Substitutions in a minibinder directed at a bacterial DUF72 domain-containing protein

The binder covered a surface of a bacterial DUF72 domain-containing protein formed by an exposed β-strand edge and the helix beside it. The helix presented a largely nonpolar face bordered by charged side chains. All structures and effects on binding described here came from computation, and none was measured.

Target sequence: MKGHRYLTHVKRLAEPEQPLQQSREAAAGLGGKLAVVLWQTPRSLHKDMARLQNFAHALAAWPEVRHALEFRHVSWFDDEVAVCLCTHRIANCWSDAADWPLWNAVTTDLVYLRLHGHARTYASAYDDGELGDWAGKVRDLQAQGRDAHVYFDNTAAGAALHNALRLKEMLG

Starting binder sequence: REYEKILKRIAEQYNLSEKEYKELTSDDNLLIEPLDESEDYIIVIIAFKNGSSIIYVKVKLKI

In silico complex, binder last:
């Protein structure tokens, strides 16, 4: 049995058509097993509502999957952006990283959590205190009737695997 | 079953404890999907379903 495959990353919201078409073509081979597509904005891309609205409109041409956006600049963290995501049924990605801040807005019945390593992005381990806090957040979302998808991306030195197994035990 | 060999290699490469190995191997809802492969390594996604939650981890495995 095969799990879900993530198609990741819009290079820039201003050019959604080519990356979107490439992602749709790749996904066509998955036979409907793809659940969520994550689109990650560059850290250098600041809030631009015209780009966001154009991108959100373009995603309507691909309704077969759920979409999530990961913003990496604080300028996006406001109610206008949250309303846009909610209107277009785009999930907000809660991103824990050293290099950019977390935005914990909830815009759909799906919340996507990417744990990149709190102290050093892609590298540092989460300790039991930090994992317990994340387990609490997952439980709170579930109590609200929402789905939580948690992705560990702190892969250096095997931290991601150890942390994923520990969180699984805590949620147990 | 097709991933018993992969799970054993993962446990060895990352020095998983007996408790961690049991946690990894006892999950009836465990899913493993290949993501990428090169001459030197493979990358897989391991997913653990837990109610309405799913935990994903990317694992790099040396060949």
């Amino acid at each position: 049995m095969k799990g879900h495959r993530y198609l990741t990353h819009v290079k820039r919201l201003a050019e959604p058509e080519q990356p979107l078409q490439q992602s749709r073509e790749a996904a066509a081979g998955l036979g409907g097993k793809l659940a969520v597509v994550l689109w990650q904005t560059p850290r250098s891309l600041h809030k631009d509502m015209a780009r966001l609205q154009n991108f959100a409109h373009a995603l309507a041409a691909w309704p077969e999957v759920r979409h999530a956006l990961e913003f990496r600049h604080v300028s996006w963290f406001d109610d206008e952006v949250a309303v846009c995501l909610c209107t277009h049924r785009i999930a907000n990605c809660w991103s824990d990283a050293a290099d950019w801040p977390l935005w914990n807005a909830v815009t759909t019945d799906l919340v996507y959590l990417r744990l990149h390593g709190h102290a050093r992005t892609y590298a540092s381990a989460y300790d039991d205190g930090e994992l317990g806090d994340w387990a609490g957040k997952v439980r709170d979302l579930q109590a609200q009737g929402r789905d939580a998808h948690v992705y560990f991306d702190n892969t250096a030195a095997g931290a991601a695997l150890h942390n994923a197994l520990r969180l699984k035990e805590m949620l147990g | 079953r097709e991933y018993e060999k992969i799970l054993k290699r993962i446990a060895e490469q990352y020095n998983l404890s007996e408790k961690e190995y049991k946690e990894l191997t006892s999950d009836d809802n465990l899913l493993i999907e290949p993501l990428d492969e090169s001459e030197d390594y493979i990358i897989v996604i391991i997913a653990f379903k837990n109610g309405s939650s799913i935990i994903y981890v990317k694992v790099k495995l040396k060949i």

The binder had 63 residues, so higher numbers denote target residues; lower numbers and all substitutions refer to the binder unless marked otherwise. Initially, the binder's third strand paired with the target strand through backbone hydrogen bonds from Ile54 and Tyr56, while its two helices approached the target helix around Leu161 and Leu165. Each step was made on, and compared with, the working design, meaning the best obtained so far.

In step 1, Glu23Asp+Leu24Phe+Glu33Asp was predicted to impair binding. In the second helix, Glu23 had lain against Leu165, Lys168 and Glu169 and formed a salt bridge with Lys168, whereas the shorter aspartate scarcely reached them. Phe24 added contact with Leu161, and position 33 had no steady partner. Asp27 also lost Lys168, so the loss of both bridges to this lysine may have contributed.

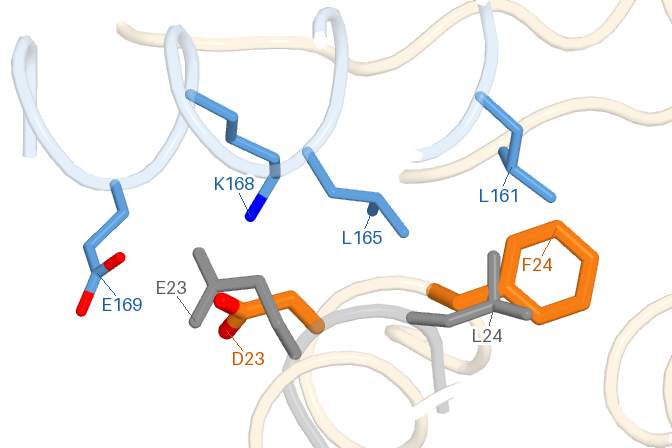
Glu23Asp and Leu24Phe near Leu161, Leu165, Lys168 and Glu169, with old side chains in gray, new ones in orange and target residues in blue. Each close-up shows one of several predicted models, with close polar atoms joined by dashes; the discussion ignores those that don't recur across predictions.

Step 2, Glu23Lys+Ser52Ala+Ile55Trp, was predicted to be severely damaging. The binder could no longer be placed with confidence, leaving no new contacts to interpret. Ile55, on the third strand, had nestled among Phe152, Ala164, Leu167 and Lys168, where tryptophan was plausibly too bulky. Lys23 also put a positive charge in place of a partner of Lys168.

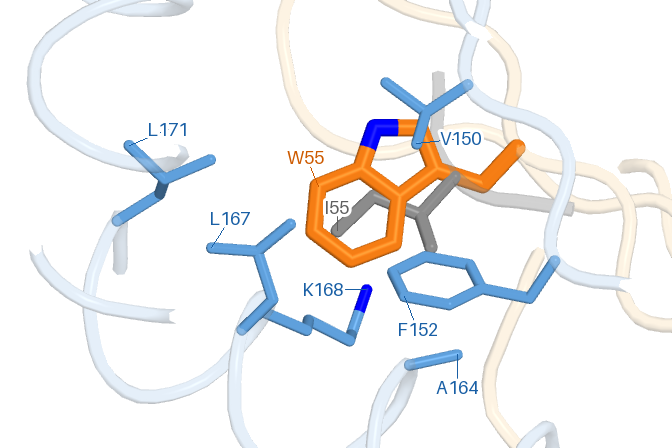
Ile55Trp beside Phe152, Ala164, Leu167 and Lys168.

The predicted effect of Glu23Leu+Val57Ile+Lys58Val in step 3 was neutral, and the working design was retained. Leu23 kept contact with Leu165 and Glu169 but not Lys168. On the third strand, the larger Ile57 additionally reached Phe152, and Val58 exchanged a salt bridge with Asp153 and contact with Thr155 for packing against Tyr151. Nonpolar gains may have offset the lost charge pairs.

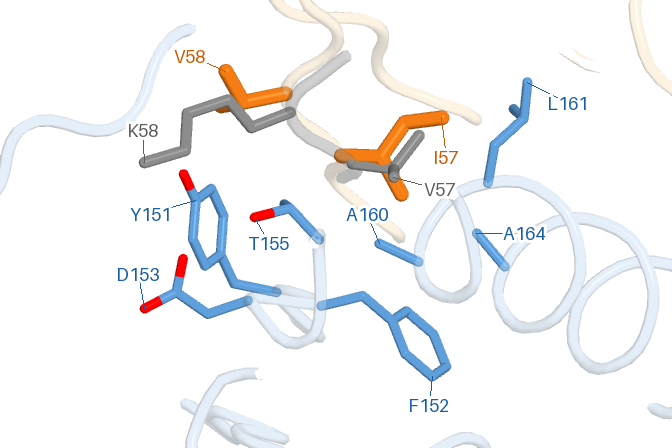
Val57Ile and Lys58Val with Tyr151, Phe152, Asp153 and Thr155.

In step 4, Glu20Pro+Asp27Leu+Glu33Met was predicted to diminish binding sharply. Pro20 lacked the hydrogen bond to His162, Leu27 touched Lys168 without pairing with its charge, and Met33 made no steady contact. Tyr14 also came away from Leu161 and His162, and Leu16 from Leu165. Proline, which cannot donate a backbone hydrogen bond, may have distorted the second helix and shifted its neighbors.

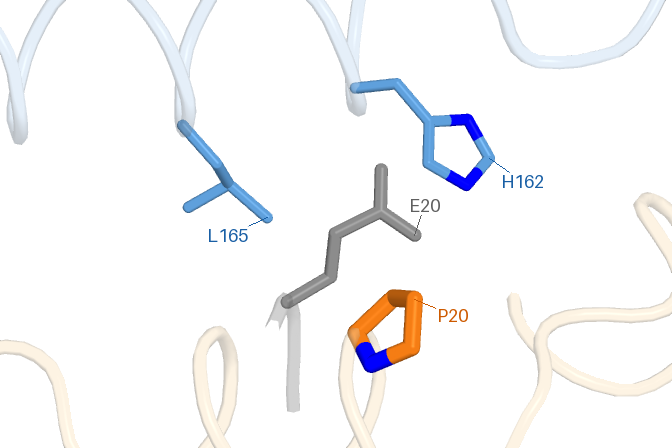
Glu20Pro near His162 and Leu165.

Glu33Trp+Ile55Leu+Lys58Gln, in step 5, was predicted to be deleterious. Leu55 still met Leu167 and Lys168 and gained Leu171, but it left Phe152 and Ala164, suggesting that the position of the branch mattered as well as hydrophobicity. Gln58 replaced the bridge to Asp153 with a hydrogen bond to Tyr151, and Trp33 only grazed target Lys33.

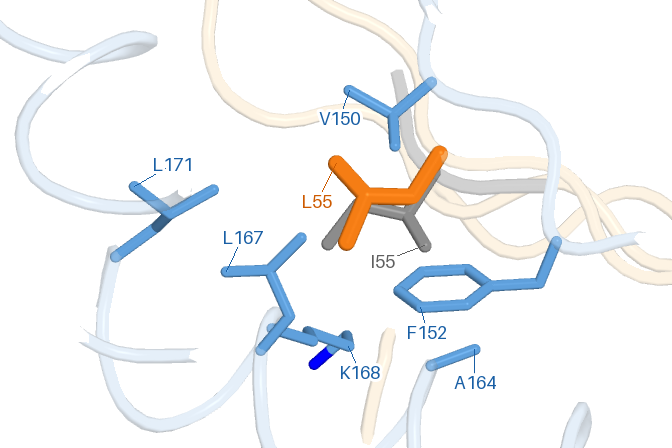
Ile55Leu among Phe152, Ala164, Leu167 and Leu171.

Step 6 introduced Asn50Val+Ser52Asn+Ser53Trp, which was predicted to diminish binding. Around the turn into the third strand, Val50 gained contact with Lys168 and Leu171, while Asn52 remained peripheral. Trp53 lay against Val138, Gln142 and Leu171 in place of the serine's hydrogen bond to Gln142, and Glu23 lost its packing against Lys168. The added nonpolar contact apparently did not compensate.

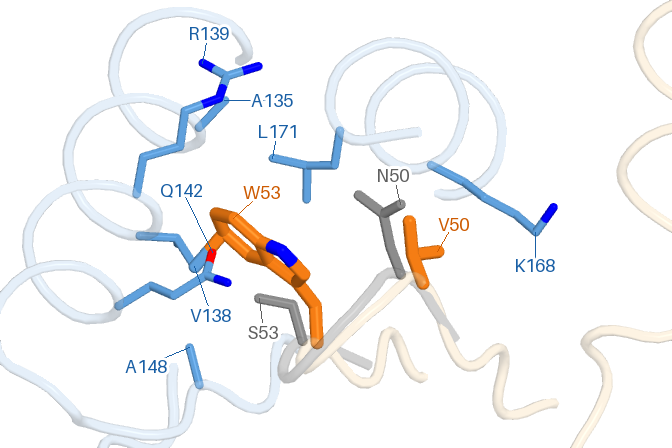
Ser53Trp and Asn50Val with Val138, Gln142, Lys168 and Leu171.

In step 7, Asp27Ala+Glu33His+Asn50Asp was predicted to be damaging. Ala27, in the loop after the second helix, touched Lys168 but could not form the aspartate's salt bridge. Neither His33 nor Asp50 engaged the target steadily. Packing along the second strand was rearranged, with Phe48 leaving Leu165 for Leu171, and either this or the missing bridge could have been responsible.

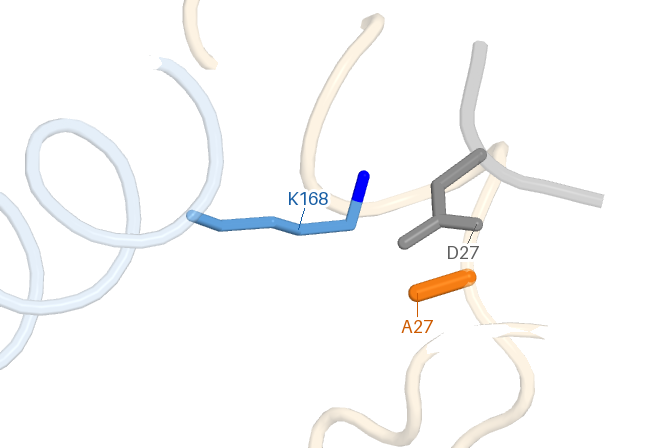
Asp27Ala beside Lys168.

In step 8, Glu23Leu+Asp28Glu+Ser38Thr was predicted to improve binding, and it became the working design. Leu23 gave up the bridge to Lys168 while still covering Leu165 and Glu169, and Glu20 gained contact with Leu165. Positions 28 and 38 had no steady target contacts before or after. Removing a negative charge beside Glu169 may have helped, but the same leucine had appeared in the neutral step 3, so it could not be credited alone.

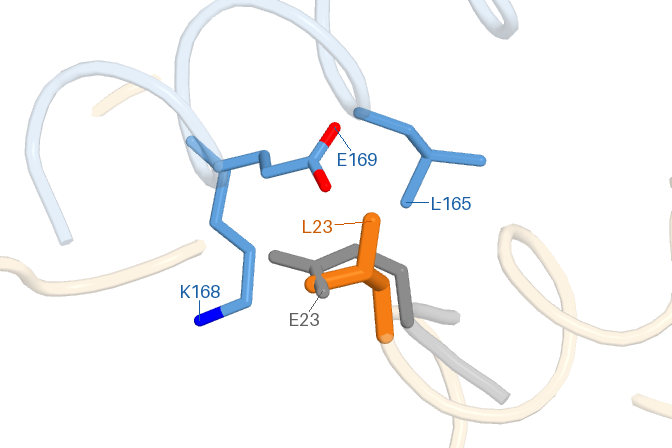
Glu23Leu with Leu165, Lys168 and Glu169.

Step 9, Ile10Leu+Tyr14Glu+Asn50Gln, was predicted to impair binding. In the first helix, Leu10 lost a marginal contact with Leu161, and Glu14 kept Leu161 and the backbone hydrogen bond to His162 but no longer covered Gly158. Gln50 gained a hydrogen bond to Lys168. Glu20 and Val59 lost contact with Leu165 and Leu161, respectively, so thinner coverage of these leucines was a possible cause.

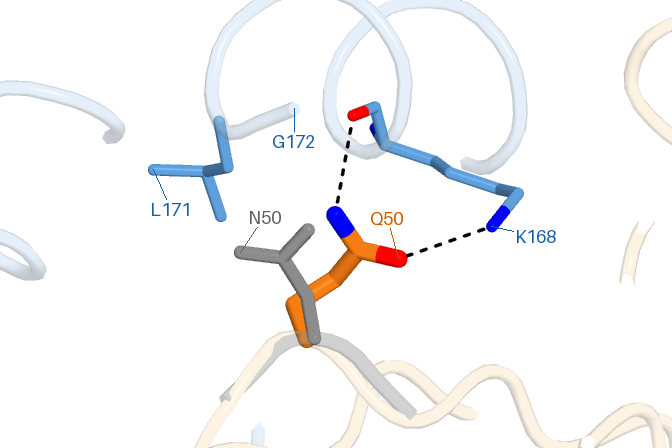
Asn50Gln near Lys168, Leu171 and Gly172.

Ser53Ala+Ile54Thr+Lys58Pro, in step 10, was predicted to boost binding and was carried forward. Ala53 surrendered the hydrogen bond to Gln142, and Thr54 lost packing against His149 while preserving the backbone pairing with Ala148 and Val150. Pro58 rested on Tyr151 and Thr155, which the lysine had by then only brushed. Ile45 regained contact with Tyr151, and Ser52 formed hydrogen bonds to the backbone of Arg146 and Ala148. Together, the changes appeared to extend the strand pairing and seat its far end more closely.

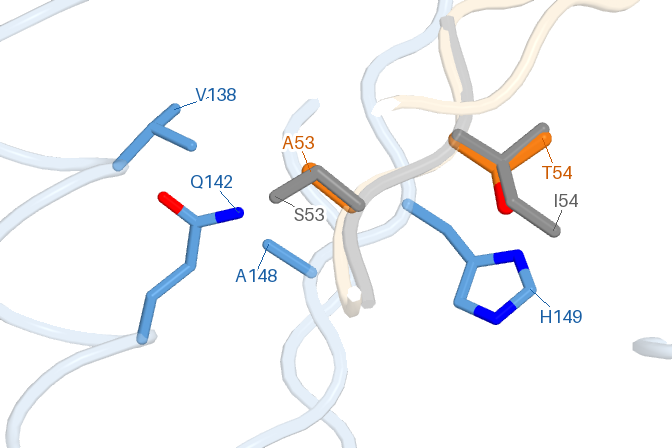
Ile54Thr and Ser53Ala with Val138, Gln142, Ala148 and His149.

In step 11, Leu23Glu+Ser52Lys+Ala53Asn was predicted to be neutral and was not adopted. Glu23 restored its bridge to Lys168, and Asn53 hydrogen-bonded to Gln142 and touched Val138. Lys52 exchanged the serine's bonds for one to the Gly145 backbone and contact with Asp147, while Asn50 lost its contacts with Gln142 and Leu171. These gains and losses seemed to balance.

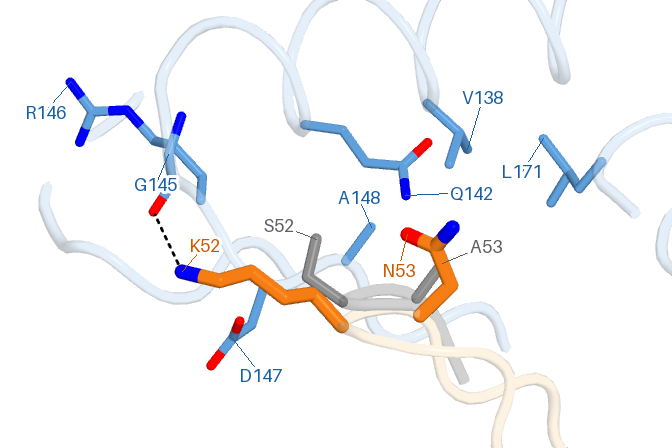
Ser52Lys and Ala53Asn near Val138, Gln142, Gly145 and Asp147.

Step 12, Glu33Phe+Leu35Ile+Asn50Arg, was predicted to be strongly deleterious. In the working design, Glu33 on the binder's first strand had come to form a salt bridge with target Lys33, which phenylalanine abolished. Arg50 kept the backbone hydrogen bond to Gln142 and contact with Leu171 but brought a positive charge close to Lys168. Position 35 remained out of contact, making the two electrostatic changes the likelier causes.

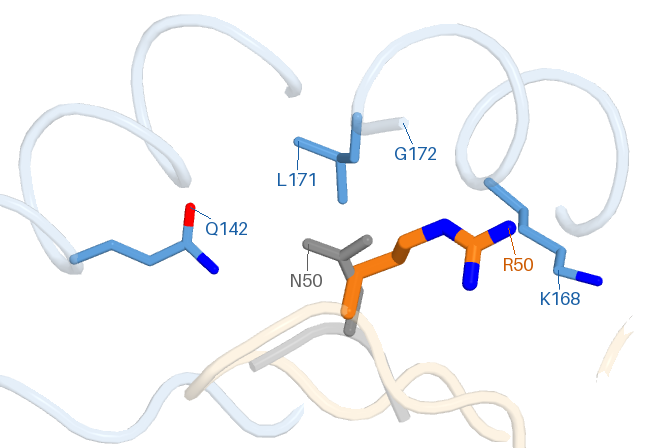
Asn50Arg with Gln142, Lys168 and Leu171.

Binding was predicted to diminish with Leu24Ile+Asn50Tyr+Ile55Gln in step 13. Ile24 still met Leu165, and Tyr50 added Lys168 to the asparagine's partners. Gln55 lost Lys168 but reached Val150 and hydrogen-bonded to the Ala164 backbone. Burying an amide among mostly nonpolar residues may have cost more in lost hydration than that bond returned.

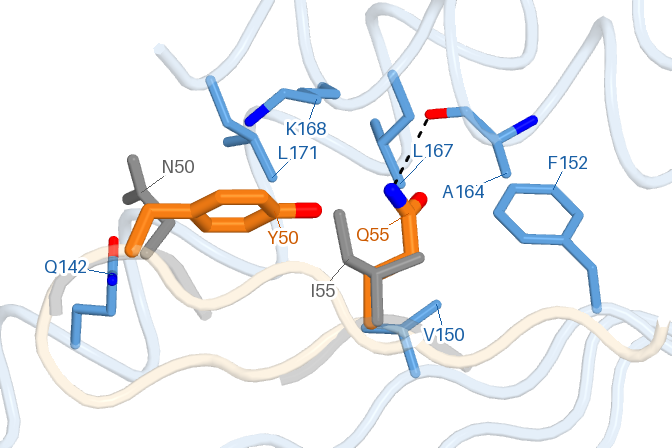
Ile55Gln and Asn50Tyr with Gln142, Phe152, Ala164, Leu167 and Lys168.

In step 14, Lys19Asn+Leu23Lys+Phe48Val was predicted to be damaging. Asn19, in the second helix, lost the salt bridge with Glu169, and Lys23 lay against that glutamate without supplying a replacement. On the second strand, Phe48 had spanned Leu165 and Lys168, whereas valine reached only the lysine. Both the charge pair and the aromatic cover may have mattered.

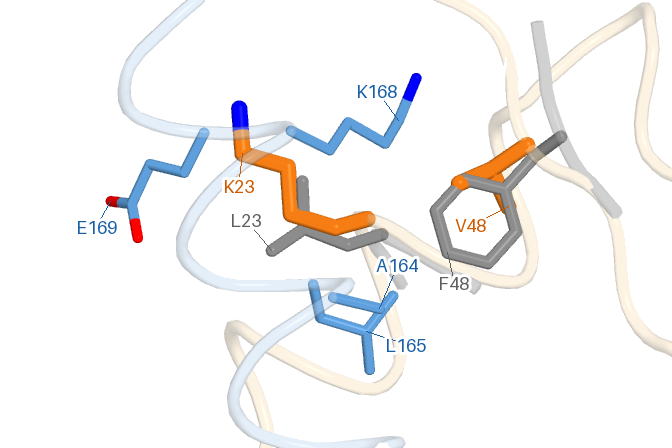
Leu23Lys and Phe48Val near Leu165, Lys168 and Glu169.

Step 15, Tyr14Phe+Leu24Glu+Ile55Val, was predicted to impair binding greatly. Phe14 kept Leu161 and His162 but lost Gly158, and Glu24 largely withdrew from Leu165, a poor partner for a carboxylate. Val55, one carbon smaller than isoleucine, retained Phe152 and Ala164 but fell short of Leu167 and Lys168. The combined loss of packing along the target helix probably accounted for the result.

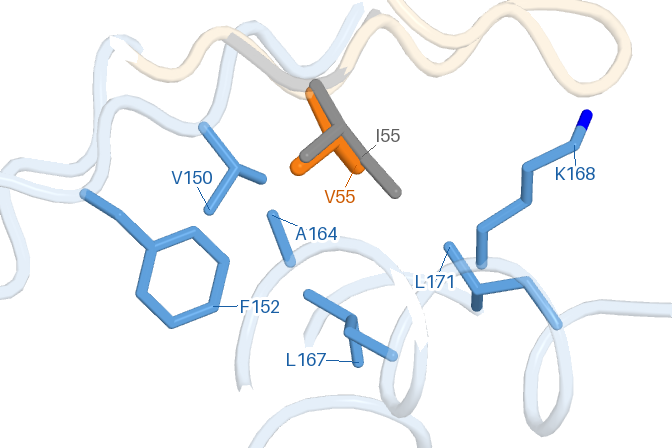
Ile55Val among Phe152, Ala164, Leu167 and Lys168.

Leu35Arg+Phe48Ile+Val57Ile, in step 16, was predicted to be deleterious. Arg35 had no steady partner, and Ile48, like valine earlier, touched Lys168 but missed Leu165. Ile57 lost the contact with Phe152 that valine now made, while Ile45 and Val59 left Tyr151 and Leu161, respectively. Since Ile57 had been accommodated in step 3, removal of the ring at position 48 was a plausible contributor.

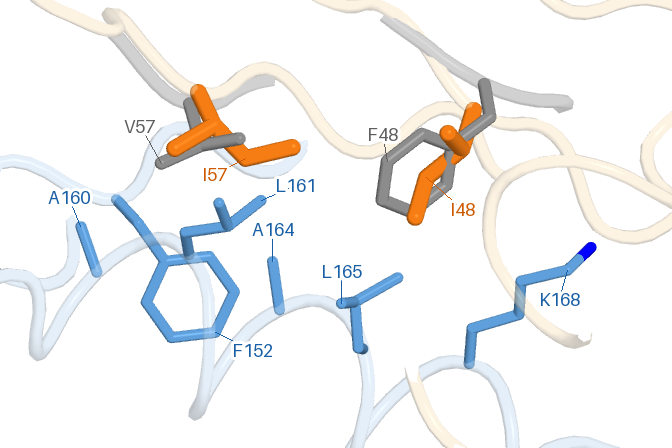
Val57Ile and Phe48Ile with Phe152, Leu161, Ala164, Leu165 and Lys168.

In step 17, Leu23Asp+Leu31Ala+Thr54Arg was predicted to be tolerated without benefit, leaving the working design unchanged. Asp23 placed a like charge near Glu169, and position 31 remained out of contact. Arg54 maintained the pairing with Ala148 and Val150 and added contact with His149, consistent with a position that acted mainly through its backbone.

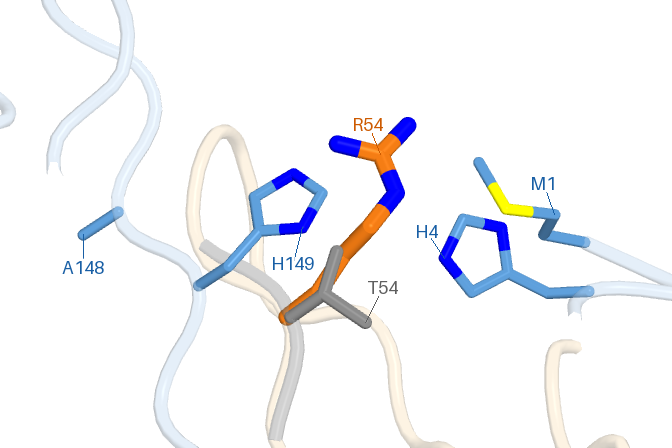
Thr54Arg beside Ala148 and His149.

Step 18, Tyr14His+Glu20Ala+Tyr56Asp, was predicted to be neutral and was not kept. His14 preserved the contacts with Leu161 and His162, although not Gly158, and Ala20 gave up its hydrogen bond to His162. Asp56 lost target Tyr6 but retained the hydrogen bond to His149, contact with Tyr151 and backbone pairing with Val150 and Phe152. Neither the ring at position 56 nor the hydrogen bond from Glu20 therefore seemed essential.

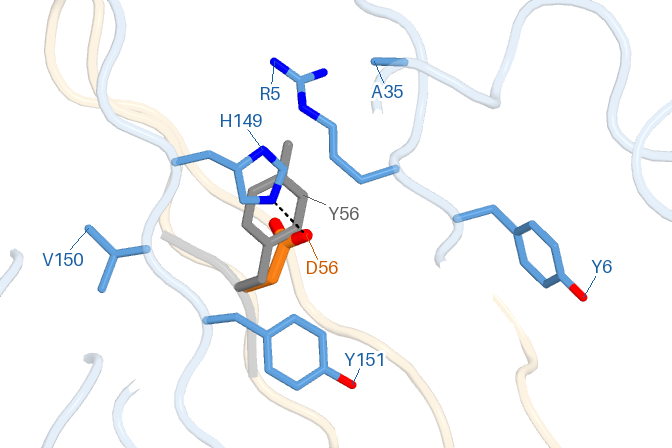
Tyr56Asp near target Tyr6, His149 and Tyr151.

In step 19, Glu20Thr+Asp27Glu+Tyr56Phe was predicted to be highly damaging. Phe56 kept the strand pairing but lost target Tyr6 and, lacking a hydroxyl, the hydrogen bond to His149. Glu27 retained the bridge to Lys168 without packing against it, and Thr20 merely touched His162. As in step 4, Tyr14 lost Leu161 and His162, and Leu16 lost Leu165. Threonine, like proline and unlike alanine, is poorly suited to helices and may have displaced this region, although both steps also altered Asp27.

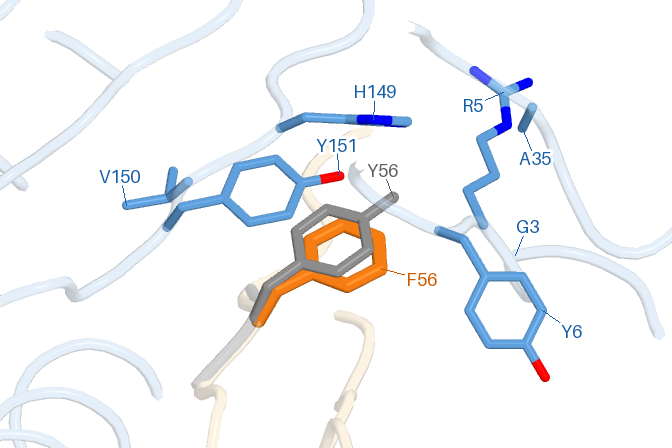
Tyr56Phe near target Tyr6, His149 and Tyr151.

The best design overall was that of step 10, which carried Glu23Leu+Asp28Glu+Ser38Thr+Ser53Ala+Ile54Thr+Lys58Pro. It was predicted to improve greatly on the binding of the starting design, and its interface was modelled with confidence.

Final binder sequence: REYEKILKRIAEQYNLSEKEYKLLTSDENLLIEPLDETEDYIIVIIAFKNGSATIYVPVKLKI

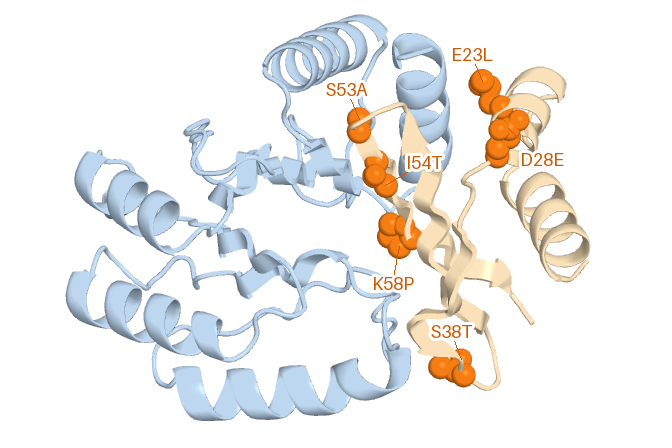
The final complex, with the target in pale blue, the binder in pale orange and side chains differing from the start as orange spheres.

Because substitutions were always combined, preferences at single positions remained inferences. The predictions favored a binder strand paired with the target from Ala148 to Phe152, with Ser52 extending the pairing, proline at 58 against Tyr151, and a side chain at 56 able to hydrogen-bond to His149. They favored nonpolar cover of the target helix: isoleucine at 55 between Phe152 and Leu167, valine at 57 against Leu161 and Ala164, Tyr14, Leu16 and Val59 around Leu161, and Leu24 and Phe48 on Leu165. At the rim, the preferred designs paired Asp27 with Lys168, Lys19 with Glu169 and Glu33 with target Lys33, and kept asparagine at 50. Positions 23, 53 and 54 accepted varied side chains. The changes to avoid, on these predictions, were a larger, smaller, differently branched or polar residue at 55, loss of the ring at 48, a charge at 24, a positive charge at 50 beside Lys168, replacement of Asp27, and residues unsuited to a helix at 20.